# A helical minibinder for a Nudix hydrolase domain

The starting design is a 65-residue minibinder that lays three helices against its target, a Nudix hydrolase domain-containing protein from Actinomycetota.

Starting design: GLTYRERYRLYREFQRSYRGDEEILQAYQDIFAVEEEDPELYEEEYQAAFEKFQELFEEFVEENQ

Target: MATPEFVLRLRERIGTELLWLTGVTAVILREEPALEVLLVRRADTGAWTAVTGIIDPGETVAGTARREAQEEAGVEIEVERLVQVHTLPPMQYPHGDRSQYLDHVVRCRWISGEAHVADDESTEVGWFAPDALPPMSGDHRARIERALSDEPGCSLD

Here is the predicted structure of the unmutated complex.
């Protein structure tokens, strides 16, 4: 995920101090031939994650999810439900930036496009069965599990 | 000292150096190699690998000032 220009402009003034941002976790599902989750492998940390991104000024949650899916993996999606809004733990990047996000977890359906590494922010992209997810933080795994759940409503915790 | 934009540019260059520096490549691969079913141990091992990688970035910055 490339750092948005508005963030870089803020960083020019505040350096690496903690920056409070809003983000999206787009849990993208396909059901044929089997239920799978789209994951990307981040170039900066090496972690497997769902498609994620910073909500730019003026963007909607669903608009961000669609933009990031196209930018990171080259796929078209339908955003079905907001399933969770929660504050993520503080995050540190290798270059020193500190950020913390109010995250919006959305369950999405794959529509079209062959998933591939579509920018230089990821090194791998793949579809994974829910019971065979690659290693990831417990917090990130929980976001994916929430989106896979049939529980109605949106968690606010 | 470096401006934020200069430091950010160096970070992007550092990311692209993985294939050319054995120590950097190994530190990068160690992040991928964290395999631990216990969430707390996963976080601890991941953080240790990440911190080593971050130390190499700081060395890269010093070498390229």
């Amino acid at each position: 995920m490339a750092t948005p220009e508005f963030v870089l402009r803020l960083r020019e003034r505040i350096g690496t101090e903690l920056l409070w941002l809003t983000g999206v976790t787009a849990v993208i599902l396909r059901e044929e031939p089997a239920l799978e989750v789209l994951l990307v492998r981040r170039a900066d940390t090496g972690a497997w994650t769902a498609v994620t991104g910073i909500i730019d000024p003026g963007e909607t949650v669903a608009g961000t999810a669609r933009r990031e899916a196209q930018e990171e993996a080259g796929v078209e999606i339908e955003v079905e439900r907001l399933v969770q809004v929660h504050t993520l733990p503080p995050m540190q990047y290798p270059h020193g930036d500190r950020s913390q996000y109010l995250d919006h977890v959305v369950r999405c359906r794959w529509i079209s496009g062959e998933a591939h590494v579509a920018d230089d922010e990821s090194t791998e992209v793949g579809w994974f069965a829910p019971d065979a997810l690659p290693p990831m933080s417990g917090d990130h795994r929980a976001r994916i599990e929430r989106a896979l759940s049939d529980e109605p409503g949106c968690s606010l915790d | 000292g470096l401006t934020y934009r200069e430091r950010y540019r160096l970070y992007r260059e550092f990311q692209r150096s993985y294939r050319g520096d054995e120590e950097i490549l190994q530190a990068y691969q160690d992040i991928f190699a964290v395999e631990e079913e216990d969430p707390e141990l996963y976080e601890e091992e991941y953080q240790a690998a990440f911190e080593k990688f971050q130390e190499l970035f700081e060395e890269f910055v010093e070498e390229n000032q």

Binder helix 1 runs from the target helix bearing Leu8 to the target loops around Asp44, His95 and Asp120, pairing several arginines with acidic residues. Helix 2 meets target Arg41 and Gly46, while helix 3 gathers aromatic side chains around target Pro94.

Every structure and outcome here comes from computational prediction, and no binding was measured. Each mutant is compared with the reference, the best design so far. Target residues are labelled as such; all others belong to the binder.

## Helix 2 and the target's Ala43 loop

Q: What does Leu25Tyr do in helix 2?

A: It is predicted to improve binding, and this mutant becomes the reference. Leucine has no lasting contact, whereas tyrosine rests against target Arg41, Ala43, Thr45 and Gly46 and hydrogen-bonds to the backbone of target Ala43. Its longer reach and polar tip probably suit this loop, though the binder also shifts and changes other contacts.

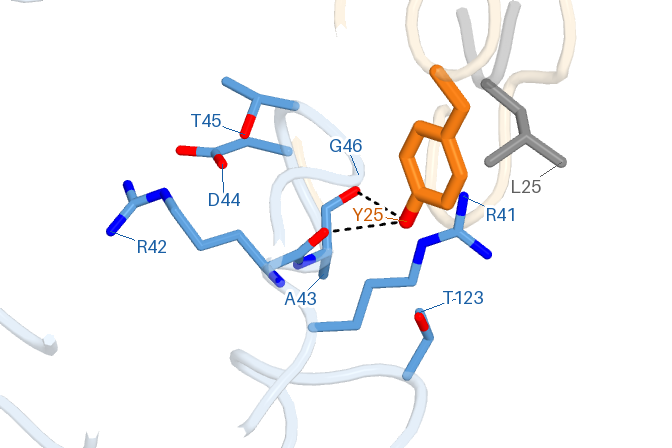
Leu25Tyr near target Arg41 to Gly46, with the old binder laid onto the new pose, the old side chain gray, the new one orange and target residues blue. Here and below, any dashes link polar atoms that lie close in one sampled model; the text goes by what most predictions agree on, which may be fewer bonds.

## Aromatic residues along the target's His95 loop

Q: How does Tyr11Thr, midway along helix 1, fare?

A: It ranks far lower. Tyr11 lies against target Pro94 and His95, and short, branched threonine may be unable to fill that space. The mutant cannot be placed reliably, so its contacts are unknown.

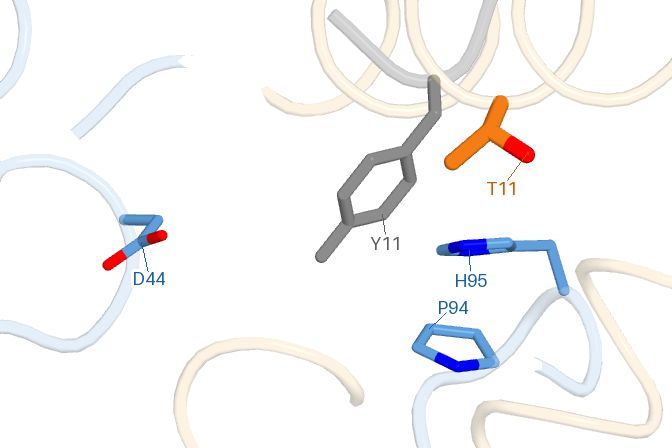
Tyr11Thr beside target Asp44, Pro94 and His95.

Q: What follows from Phe57Glu in helix 3?

A: Predicted affinity is much lower. Phenylalanine leans on target His95, and a charged carboxylate is probably a poor replacement for its flat, nonpolar face. No dependable binding arrangement emerges for the mutant.

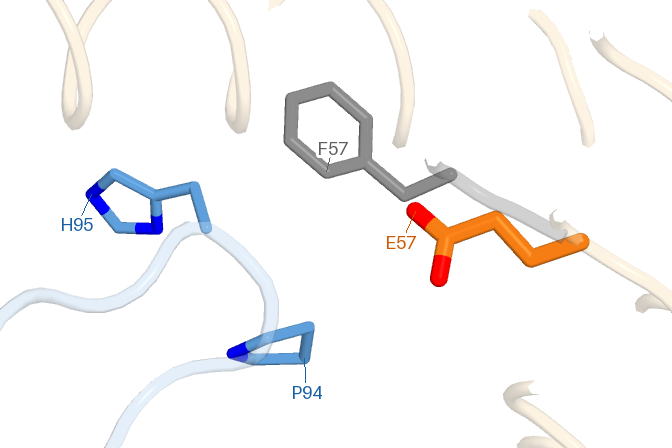
Phe57Glu, laid onto the earlier design's pose, with target Pro94 and His95.

Q: And Tyr4His, near the start of helix 1?

A: This substitution is predicted to destabilize the complex. Tyr4 touches target Leu8, Arg11 and Asp97, and hydrogen-bonds to that aspartate. The smaller histidine may not span these partners, but the mutant's placement is too uncertain to tell.

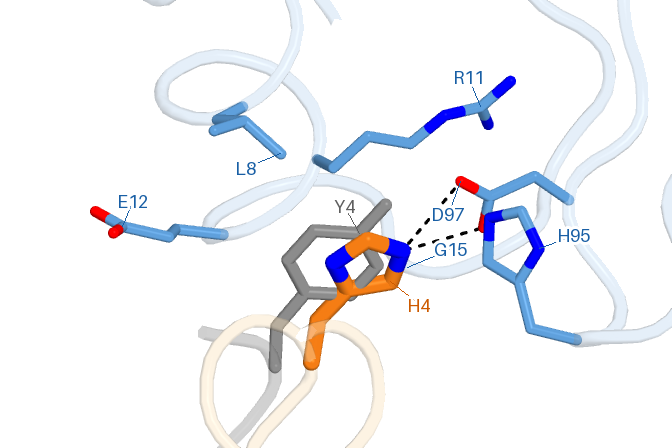
Tyr4His among target Leu8, Arg11 and Asp97.

## Around target Arg41 and Ser122

Q: What happens when Gln15Ile in helix 1 accompanies Gln29Glu in helix 2?

A: The mutant ranks far higher, and both substitutions enter the reference. Ile15 keeps glutamine's contact with target Asp44 and adds target Ala43. Residue 29 trades a hydrogen bond to the backbone of target Gly46 for a salt bridge with target Arg41. Nonpolar packing, charge pairing or both could account for the gain.

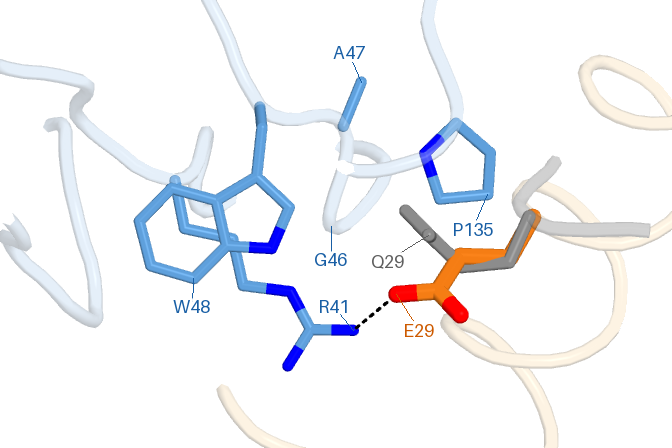
Gln29Glu near target Arg41, Gly46 and Pro135.

Q: What about Arg7Ser in helix 1 with Arg19Ser in the following loop?

A: Together they are predicted to impair binding severely. Arg7 hydrogen-bonds to the backbone of target His95, while Arg19 does so at target Ser122 and touches target Thr123. Neither serine holds a contact, presumably for lack of reach. The cost cannot be divided between them.

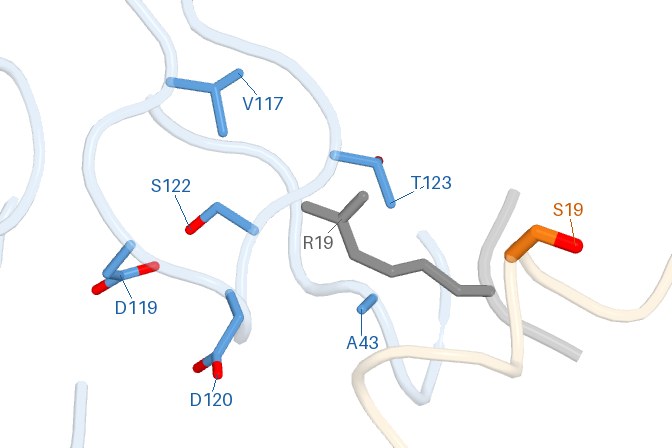
Arg19Ser near target Ser122 and Thr123.

## The target's N-terminus and Pro94

Q: How does Tyr8Val in helix 1, paired with Gln54Ile in helix 3, compare?

A: It ranks far below the reference. Tyr8 nestles against target Thr3 and Leu8, hydrogen-bonding to that threonine's side chain and backbone, and Gln54 touches target Pro94. Both replacements lack polar groups and branch close to the backbone, which helices tend to disfavor. The mutant has no trustworthy placement, and either substitution could be responsible.

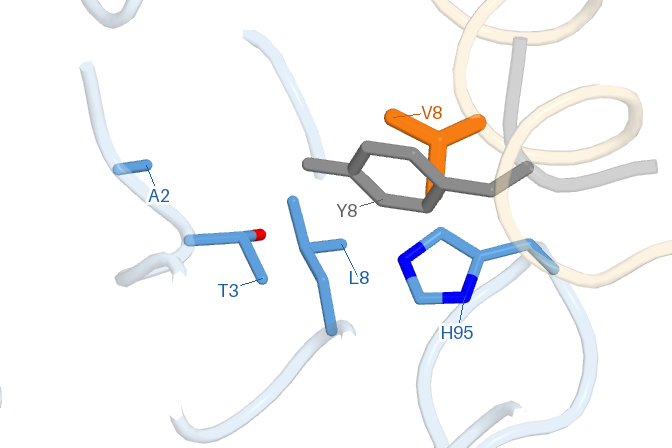
Tyr8Val with target Thr3, Leu8 and His95.

## The contact face of helix 2

Q: What is the effect of Tyr25Gln?

A: Predicted affinity is sharply lower. Glutamine forms hydrogen bonds with target Arg41, but gives up tyrosine's broad packing and its bond to the backbone of target Ala43. Tyr18 also leaves target Asp44. Since leucine ranks below tyrosine too, the site appears to favor a large ring with a polar tip.

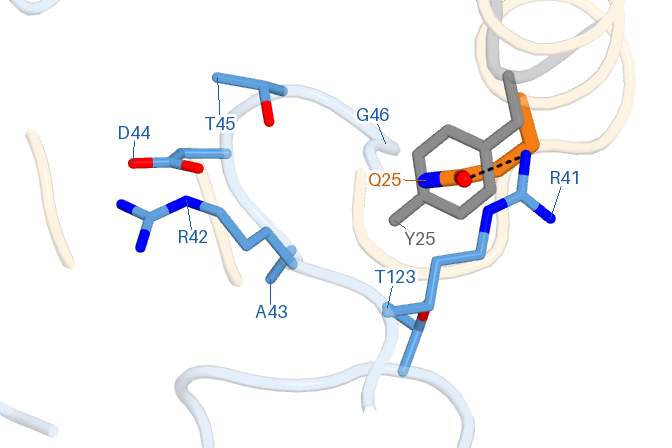
Tyr25Gln beside target Arg41 to Gly46 and Thr123.

Q: Further along the helix, what does Phe32Asn do?

A: It is predicted to impair binding. Phenylalanine covers target Ala47, Pro135, Met136 and Ser137. Asparagine keeps the middle two and hydrogen-bonds to the serine's backbone, but loses the alanine, while Arg7 and Arg19 lose their hydrogen bonds. The new polar contact apparently cannot make up for the ring.

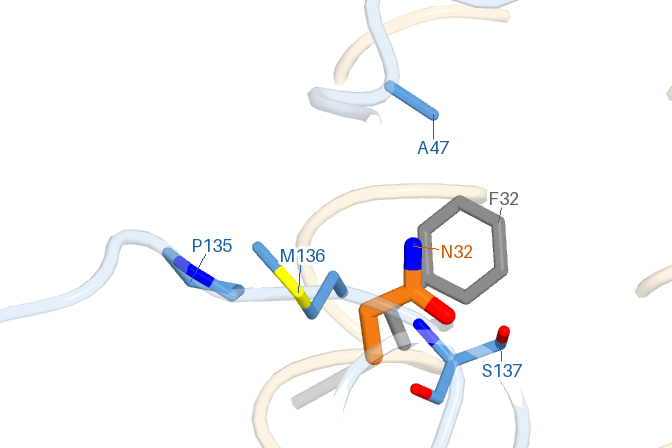
Phe32Asn against target Ala47, Pro135, Met136 and Ser137.

## Helix 1 across the target's loops

Q: Where does Tyr11Met rank?

A: Lower than the reference. Methionine touches target Pro94 and His95 just as tyrosine does, so the contacts do not explain the drop. A flexible chain may fit them less snugly than a ring.

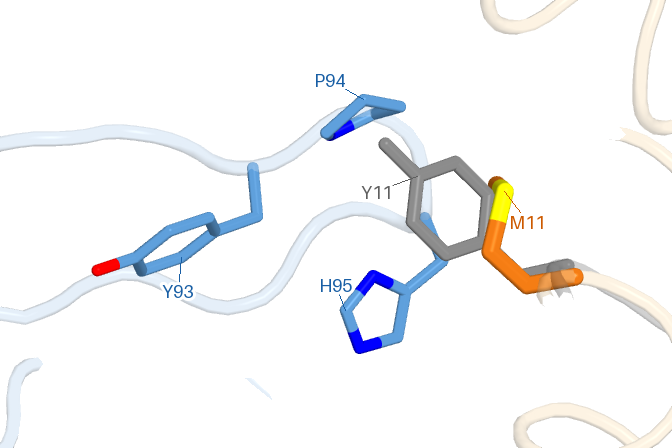
Tyr11Met beside target Tyr93, Pro94 and His95.

Q: What comes of Tyr11Phe together with Glu35Leu in helix 2?

A: The pair is predicted to destabilize the complex greatly. Phe11 retains target Pro94 and His95 and adds target Asp44. Residue 35 gives up target Ser137 and a hydrogen bond to the backbone of target Gly138, touching target Pro135 instead. Tyr18 and Tyr25 also lose their bonds to the target backbone. These polar losses may matter, but neither substitution can be singled out.

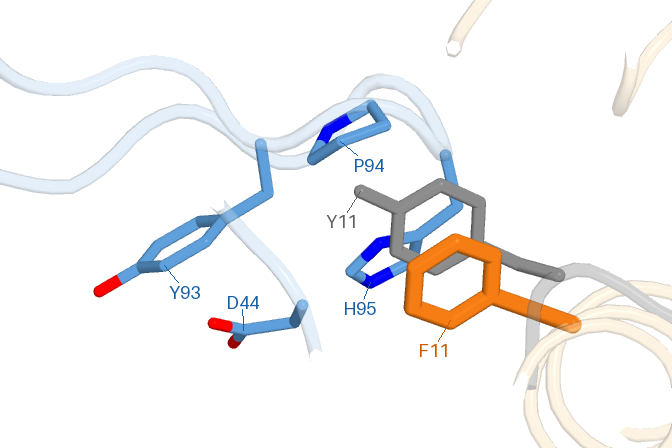
Tyr11Phe with target Asp44, Pro94 and His95.

Q: How do Ile15Val and the nearby Arg19Leu fare together?

A: Their predicted affinity is lower. Valine keeps isoleucine's partners, target Ala43 and Asp44. Leu19 touches target Ala43 in place of target Ser122 and Thr123, and the Glu29 salt bridge disappears. Lost polar contacts are a plausible cause, though valine's smaller size could contribute.

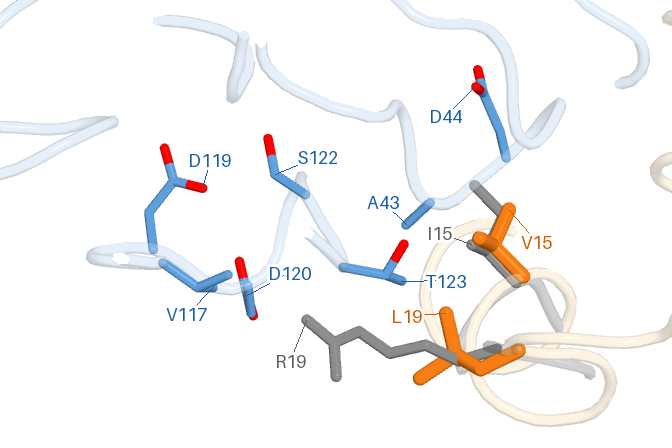
Ile15Val and Arg19Leu near target Ala43, Asp44, Ser122 and Thr123.

Q: What does Tyr11Gln do?

A: It ranks much lower. Glutamine touches and hydrogen-bonds to target His95 but loses target Pro94, and the Arg7 hydrogen bond and Glu29 salt bridge go too. Methionine's milder penalty suggests that nonpolar cover of the proline is worth more here than a hydrogen bond.

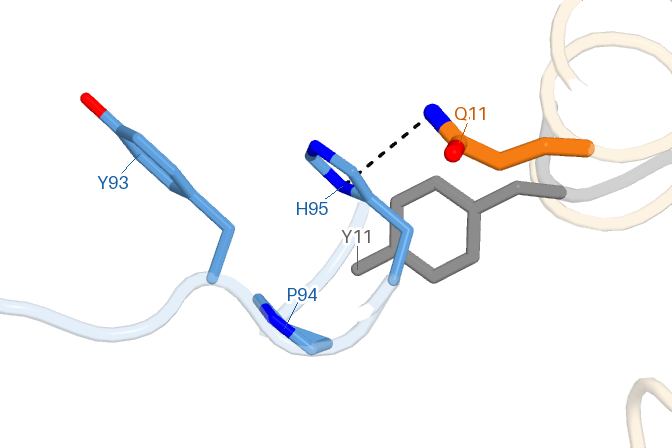
Tyr11Gln next to target Tyr93, Pro94 and His95.

## The flanks of target Pro94 and His95

Q: What happens with Phe53Met in helix 3?

A: It is predicted to stabilize the complex and is carried into the reference. Both side chains rest on target Pro94, so the contacts leave the gain unexplained. Methionine may adapt more easily to the space at this position.

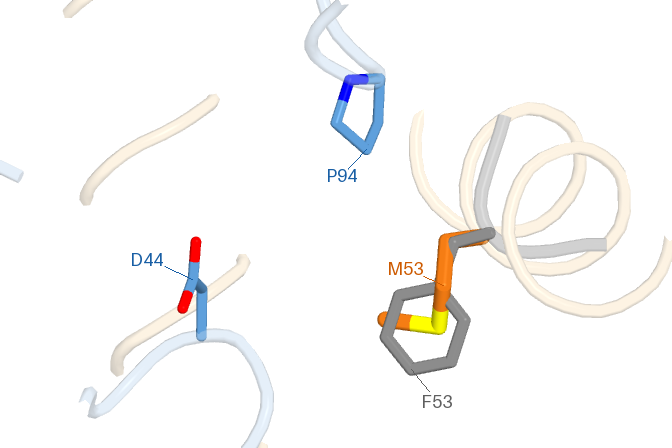
Phe53Met near target Asp44 and Pro94.

Q: How does Tyr8Met in helix 1 fare?

A: This mutant ranks lower. Methionine settles against target His95, without tyrosine's contacts to target Thr3 and Leu8, and Arg12 loses its salt bridges to target Asp120 and Glu121. Like valine, methionine lacks the ring and hydroxyl that seem to hold the target's N-terminus.

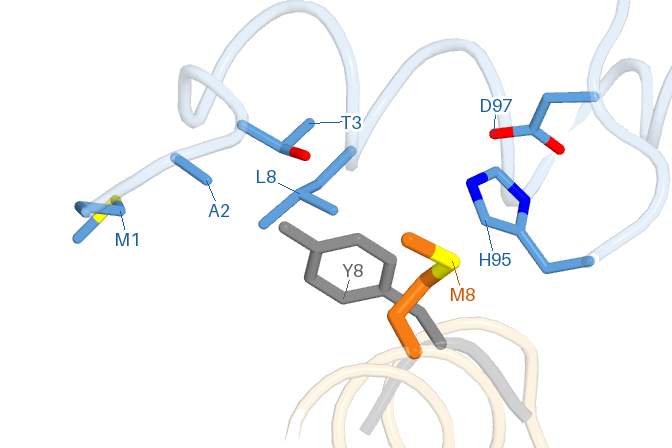
Tyr8Met among target Thr3, Leu8 and His95.

Q: And next door, Arg7Gln?

A: Predicted affinity is lower. Glutamine preserves the hydrogen bond to the backbone of target His95, so no lost contact accounts for this. Arginine's length or positive charge, which serine also lacks, may matter.

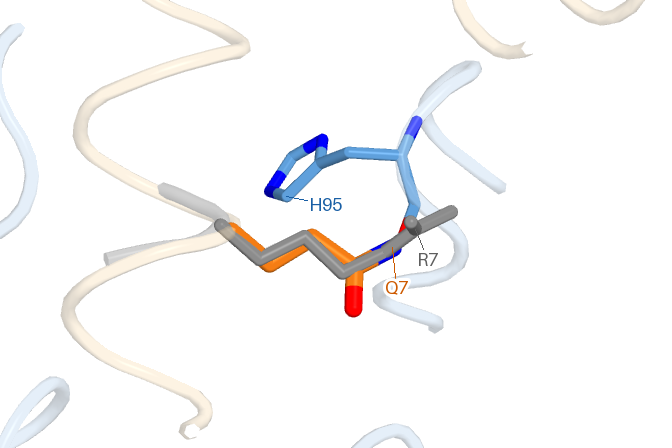
Arg7Gln beside target His95.

## The whole interface

The best design carries Gln15Ile, Leu25Tyr, Gln29Glu and Phe53Met. It ranks far higher than the start, and its interface is predicted with confidence.

Final design: GLTYRERYRLYREFIRSYRGDEEIYQAYEDIFAVEEEDPELYEEEYQAAFEKMQELFEEFVEENQ

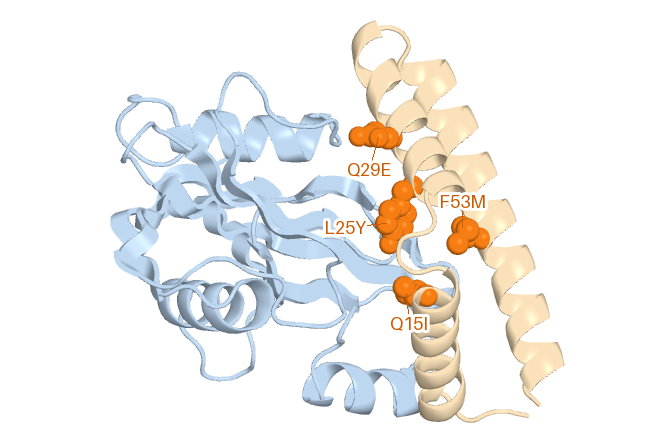
The final complex, with the target pale blue, the binder pale orange and side chains that differ from the start as orange spheres.

The predictions favor aromatic side chains spread across the site: Tyr4 and Tyr8 at the target's N-terminal region, Tyr11 and Phe57 at its His95 loop, Tyr25 at its Ala43 loop, and Phe32 near its Pro135. Position 53 is an exception, where methionine outranks phenylalanine.

They also favor arginine at 7 and, on the evidence of paired substitutions only, Arg19, Glu35 and Ile15 with Glu29. In the final model Glu29 lies against target Pro135, so its salt bridge is not a fixed feature. The changes to avoid are shortening those arginines and replacing the favored rings with small or polar side chains, even ones that offer a new hydrogen bond.